# Substitutions in a minibinder against a NIPSNAP domain-containing protein

The target is a NIPSNAP domain-containing protein from the PVC group, or possibly one domain of it.

Target sequence: MSRIVSIHEYELRPGVDPAEFERAVLRYWGEGRPHLPGLEDRWLLKGIKGHRCGRYAAVWIYRDRVSWEAVWGPPDRPVDRRGYPPEWIAWEEFIGQFLDRDPDRIVFSVYEVCR

Starting binder sequence: MLSEEERERIYSESSAYAAELRAFIARVSDEELAELALEHVDFAEGLIAYMRANPPVTEDDHEQAEGNAEALDRYLGVARLALEEYERRERARQ

Backbone model:
């Protein structure tokens, strides 16, 4: 099956301690949340070069496109917030404490792995 | 209330999506098919438990509940199609 990789780019609110942000996210994820069908892994990344140097991203890895589409809808007809999983809404409320903007306005891209 | 234009759009998009979903399911291995079905059933069960524990009170809650019901339909739809394909393969092996 083709994996789906979703990349969410974060901008921290002024005054947020980056180390505190990292610890908070990893603790939240360490509790197994959020749980989504087909979600195999998640990674918190810190940029070390280029235009994202010193900035964060979350990578969300789904085993297959069908599971991703069941949650999020097809790419050209995405599910709106009313159809988001409750665990995702809770995650957005959590992560939003640290971000400079509303979590549903985060820059994101979704890729299908070519193999 | 759906407009005539919205109804026509939904019919077209729904038909194409179902075809893509069925085509994908036809291509995956038996093992992947079982995993797909189980994961979607498990997630649907969790969502049902959530909805029972969080009955809607406000108007926003009712809108969320509609979205959750639509989500359940999608998860169970995936599981059903996966199980149908699994059964078709079993019959073909007899």
């Amino acid at each position: 099956m083709s994996r789906i990789v979703s990349i969410h780019e974060y901008e921290l609110r002024p005054g947020v301690d980056p180390a505190e942000f990292e610890r908070a996210v990893l603790r939240y994820w360490g509790e197994g949340r959020p749980h989504l069908p087909g979600l195999e892994d998640r990674w918190l990344l810190k940029g070390i070069k280029g235009h994202r140097c010193g900035r964060y991203a979350a990578v969300w890895i789904y085993r297959d496109r069908v599971s991703w589409e069941a949650v999020w809808g097809p790419p050209d007809r995405p599910v709106d917030r009313r159809g988001y999983p409750p665990e995702w809404i809770a995650w957005e409320e959590f992560i939003g404490q640290f971000l400079d903007r509303d979590p549903d306005r985060i820059v994101f891209s979704v890729y299908e792995v070519c193999r | 209330m759906l407009s005539e234009e919205e109804r026509e759009r939904i019919y077209s998009e729904s038909s194409a999506y179902a075809a893509e979903l069925r085509a994908f399911i036809a291509r995956v291995s038996d093992e992947e098919l079982a995993e797909l079905a189980l994961e979607h059933v498990d997630f649907a069960e969790g969502l049902i438990a959530y909805m029972r524990a969080n009955p809607p009170v406000t108007e926003d809650d009712h809108e969320q509940a509609e979205g959750n019901a639509e989500a359940l339909d999608r998860y169970l739809g995936v599981a059903r199609l996966a199980l149908e394909e699994y059964e078709r393969r079993e019959r073909a092996r007899q």

The structures and effects described are computed predictions rather than measurements, and real binding may differ.

Step 1. Lysine is put in place of the binder's Phe43, a helix 2 residue that packs against target His35, Leu36, Pro37 and Pro85. The substitution is predicted to be strongly affinity-reducing, and the starting design remains the incumbent. The variant cannot be placed on the target with confidence. A flexible, charged side chain is probably a poor partner for this largely nonpolar patch.

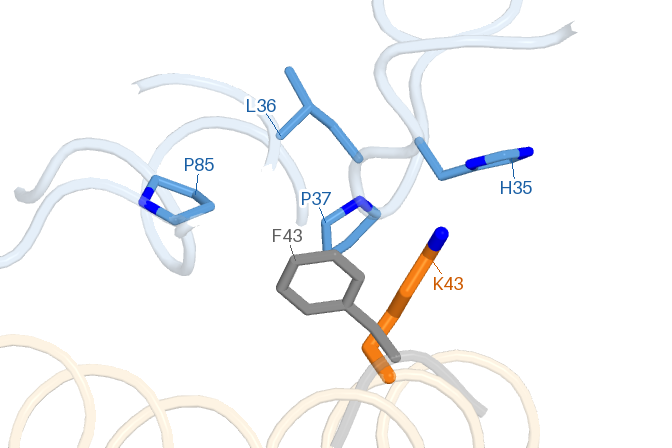
Lysine in place of Phe43, with the old side chain in gray, the new one in orange, and target His35, Leu36, Pro37 and Pro85 in blue. In every panel, a dashed line is a polar contact in that particular model; the text follows the consensus of the predictions, so the two can differ.

Step 2. Leucine is tried in place of the same Phe43, whose ring lies against those target loop residues. The predicted effect on binding is highly detrimental. Again no reliable binding arrangement emerges. Since leucine is nonpolar, hydrophobicity alone seems insufficient, and the patch may need the broad face of a ring.

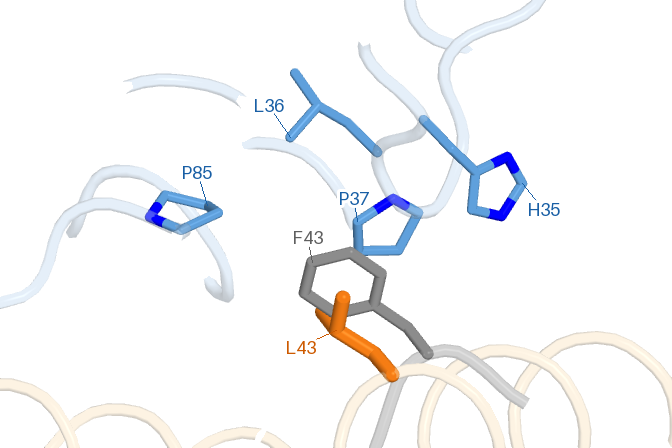
Leucine in place of Phe43, with target His35, Leu36, Pro37 and Pro85.

Step 3. Aspartate goes in place of Glu13, in binder helix 1, which only grazes target Arg77. Given this substitution, the model expects essentially unaltered binding, and the incumbent stays. Asp13 makes no lasting contact, suggesting that the original one matters little. Salt bridges appear elsewhere, from binder Glu35 to target Arg63 and from binder Glu66 and Glu70 to target Arg82, without evident benefit.

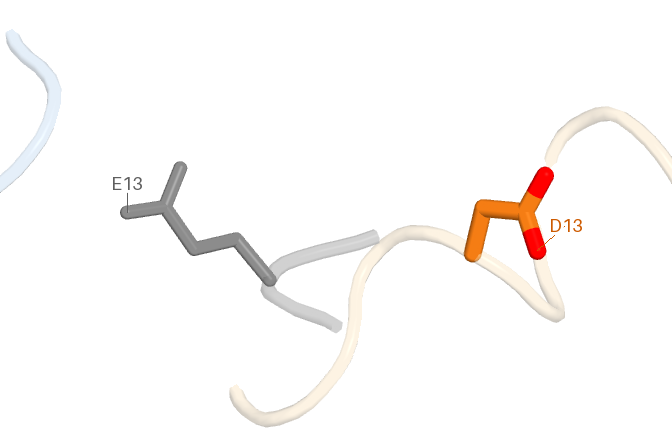
Aspartate in place of Glu13, with the old binder laid onto the new pose and no target residue near enough to draw.

Step 4. Valine is put in place of His40, which packs from binder helix 2 against target Pro37 and Ser67. With valine present, the binder is predicted to underperform the incumbent. Its position on the target becomes uncertain. The short, branched side chain presumably cannot span the proline and serine as the polar histidine ring does, and it is also less suited to a helix.

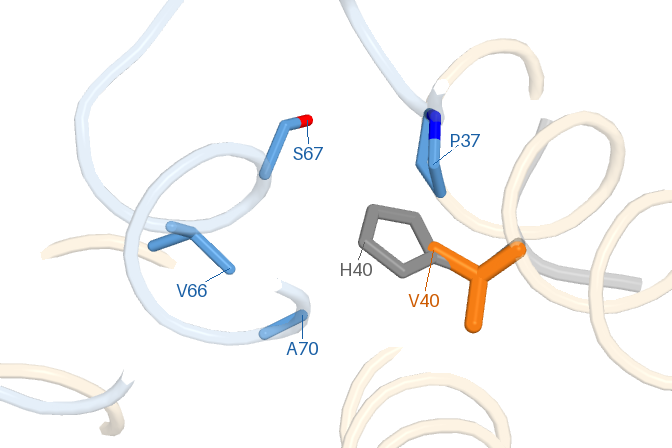
Valine in place of His40, with target Pro37, Val66, Ser67 and Ala70.

Step 5. Glutamine goes in place of Arg9, a residue of binder helix 1 with no persistent target contact. In the modelled complex the change is affinity-neutral, and it is not kept. Gln9 just brushes target Arg77. The position probably lies too far toward the edge for its charge to matter much.

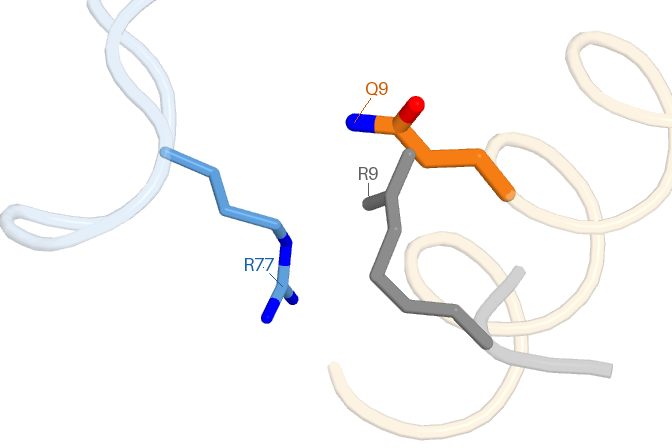
Glutamine in place of Arg9, with target Arg77 and the old binder laid onto the new pose.

Step 6. Arginine is put in place of Glu39, in binder helix 2, which hydrogen-bonds to the backbone of target Gly38 and forms a salt bridge with target Arg63. The computed effect on binding is severely detrimental. The variant has no dependable docked position. Reversing the charge likely forfeits both interactions and sets one arginine against another.

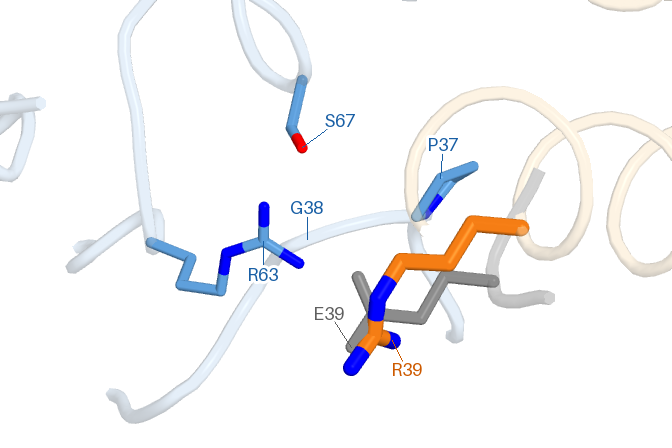
Arginine in place of Glu39, with target Pro37, Gly38, Arg63 and Ser67.

Step 7. Tyrosine goes in place of the binder's Leu36, which sits in helix 2 and lightly touches target Arg63, Asp64, Val66 and Ser67. Given this substitution, the model expects diminished binding. It finds no convincing placement for the variant. Although leucine makes only slight contact, the space around it may be too small for an aromatic ring.

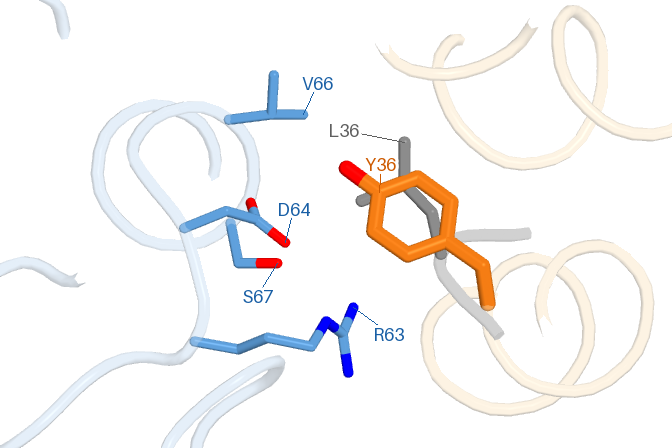
Tyrosine in place of binder Leu36, with target Arg63, Asp64, Val66 and Ser67.

Step 8. Leucine is put in place of Phe24, which packs from binder helix 1 against target Met1, Asp64 and Val66. With leucine present, the binder is predicted to outbind the incumbent by a wide margin, and the variant becomes the new incumbent. Leu24 packs against target Arg65 and Val66, and neighboring binder Ile25 now reaches that valine too. The smaller side chain may let helix 1 settle more snugly against the target helix. Binder Glu66 and Glu70 also form salt bridges with target Arg82, but these arose without benefit in step 3 and are unlikely to explain the gain alone.

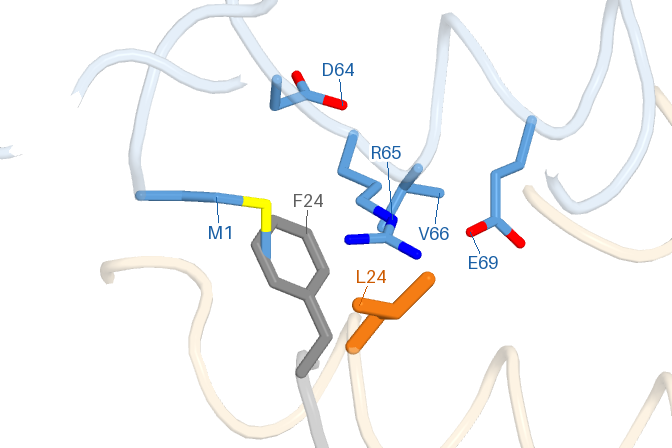
Leucine in place of Phe24, with target Met1, Asp64, Arg65, Val66 and Glu69.

Step 9. Lysine goes in place of Arg74, in binder helix 3, which in the incumbent hydrogen-bonds to the backbone of target Ala70 and Gly83 and packs against target Val79. The substitution is predicted to reduce affinity sharply. Lys74 only skims Ala70 and Val79, and the salt bridges from binder Glu66 and Glu70 to target Arg82 disappear. Charge is conserved, so the likely loss is arginine's guanidinium group, which can donate hydrogen bonds to separate backbone carbonyls at once.

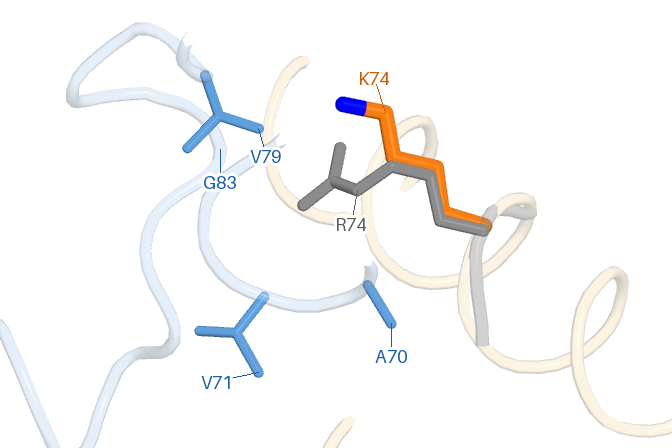
Lysine in place of Arg74, with target Ala70, Val71, Val79 and Gly83.

Step 10. Tryptophan is put in place of the binder's Phe43, which now packs against target His35, Pro37 and Pro85. The modelled effect on binding is detrimental. Trp43 keeps His35 and Pro37 and adds target Leu36, but loses Pro85. An aromatic ring appears to suit this site better than lysine or leucine did in the starting design, yet the larger indole may fit poorly between the two target loops.

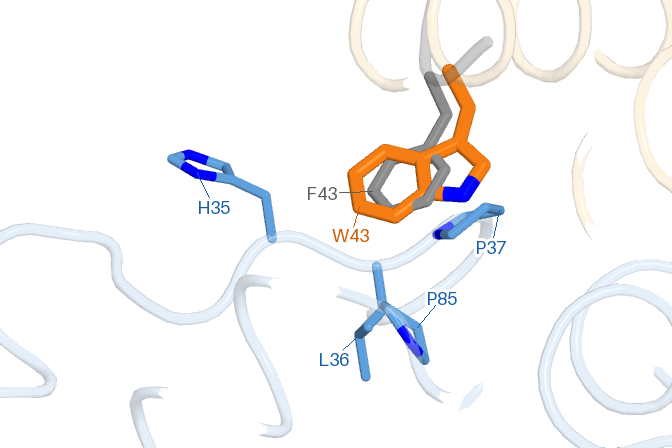
Tryptophan in place of Phe43, with target His35, Leu36, Pro37 and Pro85.

Step 11. Tyrosine goes in place of the binder's Arg74, the hydrogen-bond partner of target Ala70 and Gly83. Given this substitution, the model expects greatly diminished binding. No trustworthy complex is obtained. A rigid ring bearing one hydroxyl probably cannot reproduce arginine's reach to both stretches of backbone.

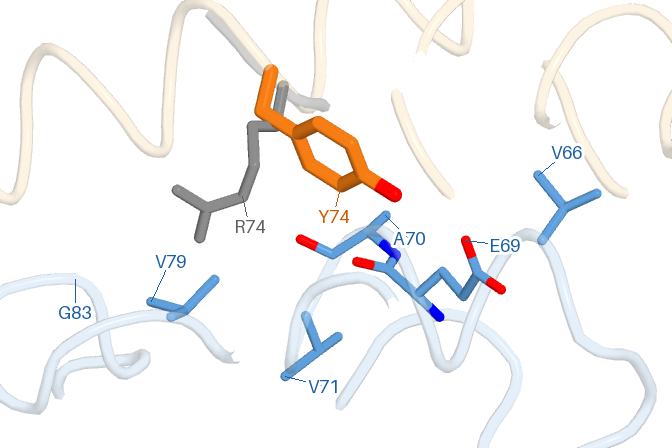
Tyrosine in place of Arg74, with the variant laid onto the earlier design's pose and target Val66, Glu69, Ala70, Val71, Val79 and Gly83 drawn.

Step 12. Lysine is put in place of the binder's Glu39, which engages the backbone of target Gly38 and the charge of target Arg63. With lysine present, the binder is predicted to fall far short of the incumbent. Lys39 makes neither bond and lies close to the like-charged Arg63. Binder Glu32 now packs against that arginine and forms a salt bridge with it, but does not compensate. As in step 6, repulsion probably adds to the cost of the missing bonds.

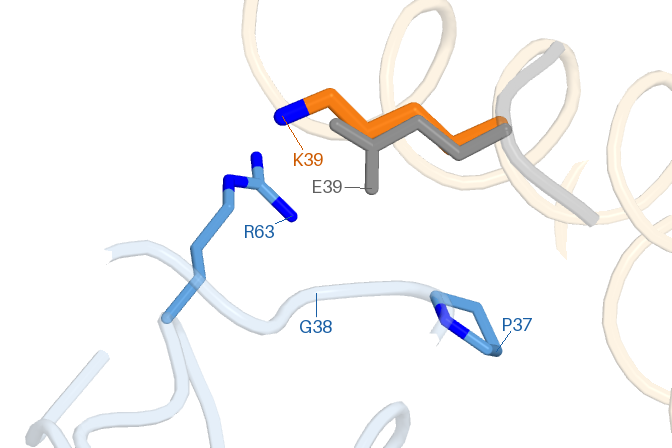
Lysine in place of Glu39, with target Pro37, Gly38 and Arg63.

Step 13. Serine goes in place of Asn68, in binder helix 3, which makes glancing contact with target Arg82, Tyr84 and Pro86. The variant is computed to be affinity-neutral and is set aside. Ser68 retains only a faint touch on Arg82, while binder Glu35 gains a salt bridge with target Arg63. The asparagine's marginal contacts appear dispensable.

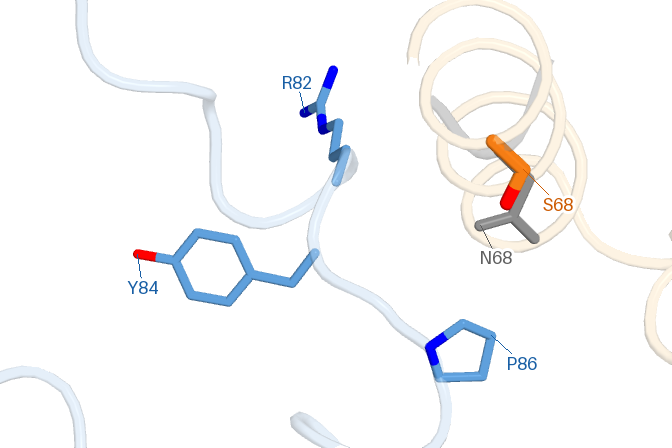
Serine in place of Asn68, with target Arg82, Tyr84 and Pro86.

Step 14. Glutamine is put in place of Tyr17, which packs from binder helix 1 against target Pro74. The predicted effect on binding is neutral, so the incumbent stands. Gln17 lightly touches target Glu69, Gly73, Pro74 and Arg77. Binder Glu20 gains a salt bridge with Arg77, while binder Phe43 loses contact with target His35. Either the tyrosine ring contributes little or these changes offset one another.

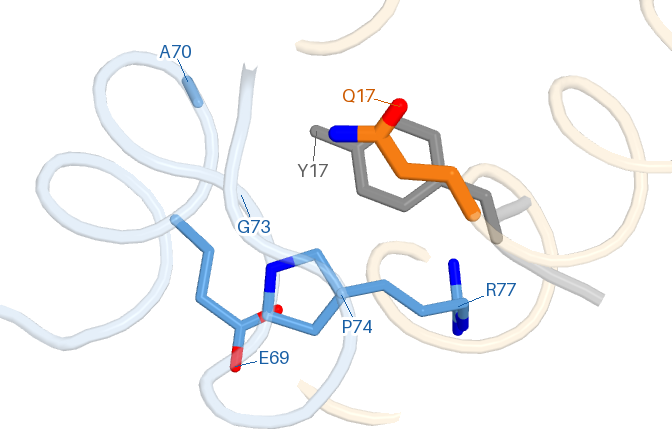
Glutamine in place of Tyr17, with target Glu69, Ala70, Gly73, Pro74 and Arg77.

Step 15. Aspartate goes in place of Glu32, in binder helix 2, which has only marginal contact with target Met1. Given this substitution, the model expects improved binding, and the variant becomes the incumbent, carrying Leu24 and Asp32. Asp32 has no stable target contact in this complex. Binder Glu20 forms a salt bridge with target Arg77, but it also did so in the neutral step 14, so the contacts do not clearly explain the improvement.

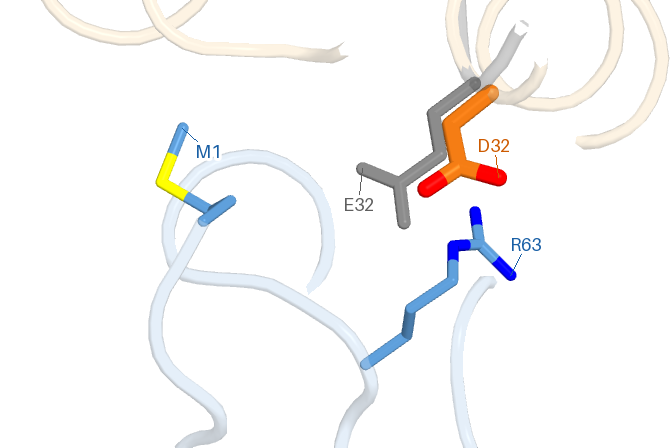
Aspartate in place of Glu32, with target Met1 and Arg63.

Step 16. Isoleucine is put in place of the binder's Arg74, which still bonds to the backbone of target Ala70 and Gly83 and rests against target Val79. With isoleucine present, the binder is predicted to underperform the incumbent badly. Ile74 packs against Ala70 alone, and binder Asp32 comes to rest on target Arg63. Nonpolar packing seems unable to replace the backbone hydrogen bonds.

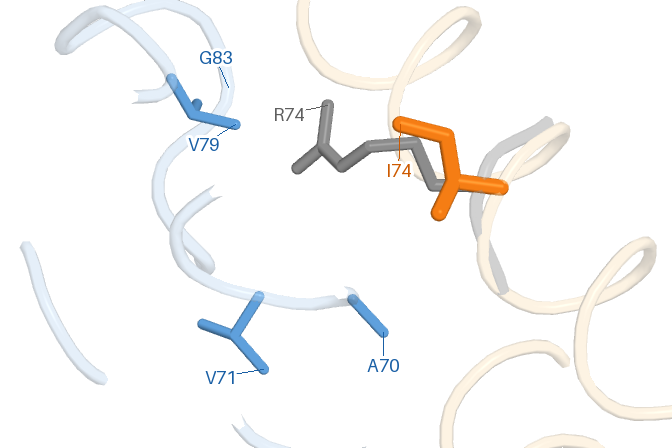
Isoleucine in place of Arg74, with target Ala70, Val71, Val79 and Gly83.

Step 17. Tyrosine is tried in place of Arg74 in the binder that now carries Asp32, where the arginine has those same contacts. The change is predicted to be strongly affinity-reducing. As in step 11, the binder cannot be positioned reliably. The lysine, isoleucine and tyrosine results together suggest a specific need for arginine's length and hydrogen-bonding geometry.

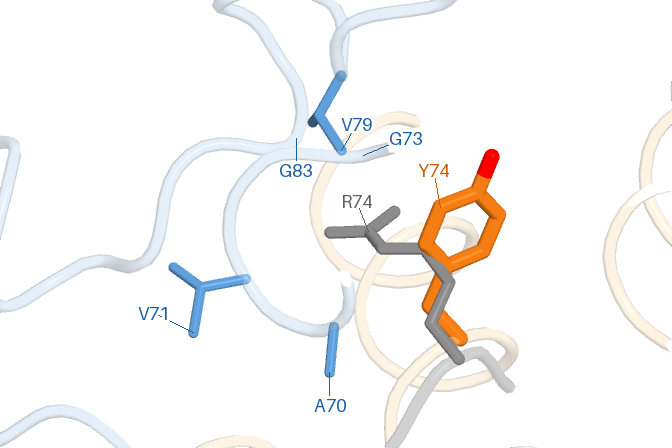
Tyrosine in place of Arg74, with target Ala70, Val71, Gly73, Val79 and Gly83.

Step 18. Isoleucine goes in place of the binder's Leu36, which in the incumbent packs against target Val66. The computed effect on binding is favorable, and the variant becomes the incumbent, adding Ile36 to Leu24 and Asp32. Ile36 packs against target Asp64 instead. Binder Leu24 loses its contact with Val66, and binder Glu66 and Glu70 lose their salt bridges with target Arg82, so added contacts do not account for the gain. Isoleucine keeps leucine's volume, unlike the tyrosine of step 7, and its different branching may fit the space better.

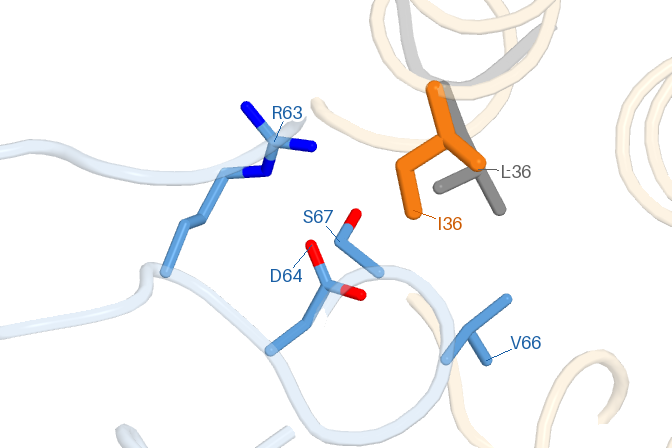
Isoleucine in place of binder Leu36, with target Arg63, Asp64, Val66 and Ser67.

Step 19. Isoleucine is put in place of the binder's Glu39, which retains its bonds to target Gly38 and Arg63. Given this substitution, the model expects diminished binding, and the incumbent is retained. Ile39 packs against target Pro37 and Arg63, and binder Asp32 forms a salt bridge with that arginine. In helix 1, Tyr17 loses a hydrogen bond to target Glu69, Glu20 lies near that like-charged residue, and Leu24 trades target Met1 for Glu69. The penalty is smaller than those of arginine and lysine in earlier designs, plausibly because isoleucine removes the polar bonds without setting a positive charge against Arg63.

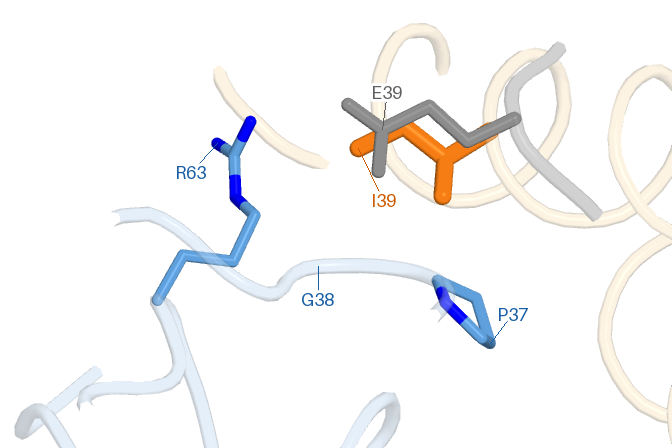
Isoleucine in place of Glu39, with target Pro37, Gly38 and Arg63.

The best design overall is that of step 18, with leucine in place of Phe24, aspartate in place of Glu32 and isoleucine in place of Leu36. It is predicted to bind far better than the starting design, and its interface is modelled with confidence.

Final binder sequence: MLSEEERERIYSESSAYAAELRALIARVSDEDLAEIALEHVDFAEGLIAYMRANPPVTEDDHEQAEGNAEALDRYLGVARLALEEYERRERARQ

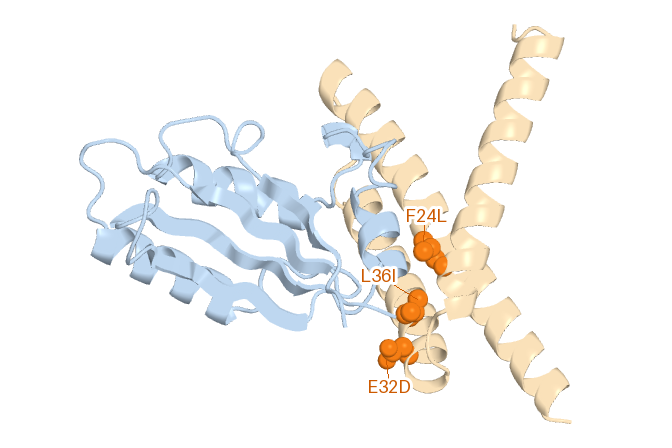
The whole final complex, with the target in pale blue, the binder in pale orange and the side chains that differ from the start as orange spheres.

Against this target, the predictions favor keeping four binder residues. Arg74 hydrogen-bonds to the backbone of target Ala70 and Gly83. Glu39 supplies a carboxylate for target Arg63 and the Gly38 backbone. Phe43 lays a moderately sized aromatic ring against target His35, Leu36, Pro37 and Pro85. His40, tested only against valine, spans target Pro37 and Ser67.

Near the target stretch from Asp64 to Val66, the predictions favor medium aliphatic side chains over aromatic ones, with leucine at binder position 24 and isoleucine at 36. They also prefer aspartate at 32, which rests against target Arg63 in the final complex, though the reason is uncertain. Binder positions 9, 13, 17 and 68 each tolerate the one alternative tried. Other final contacts are untested by substitution, including binder Leu47 and Tyr50 on target Pro86, Gln64 on target Arg82, Tyr75 on target Ala70 and Val71, and Ile25 and Val78 on target Val66.

The predictions argue against replacing the binder's Arg74, even with lysine, against a positive or nonpolar residue at 39, against lysine, leucine or tryptophan at 43, and against a bulky ring at 24 or 36. Additional salt bridges elsewhere are a poor guide to predicted affinity and do not make up for losing the bonds of Glu39.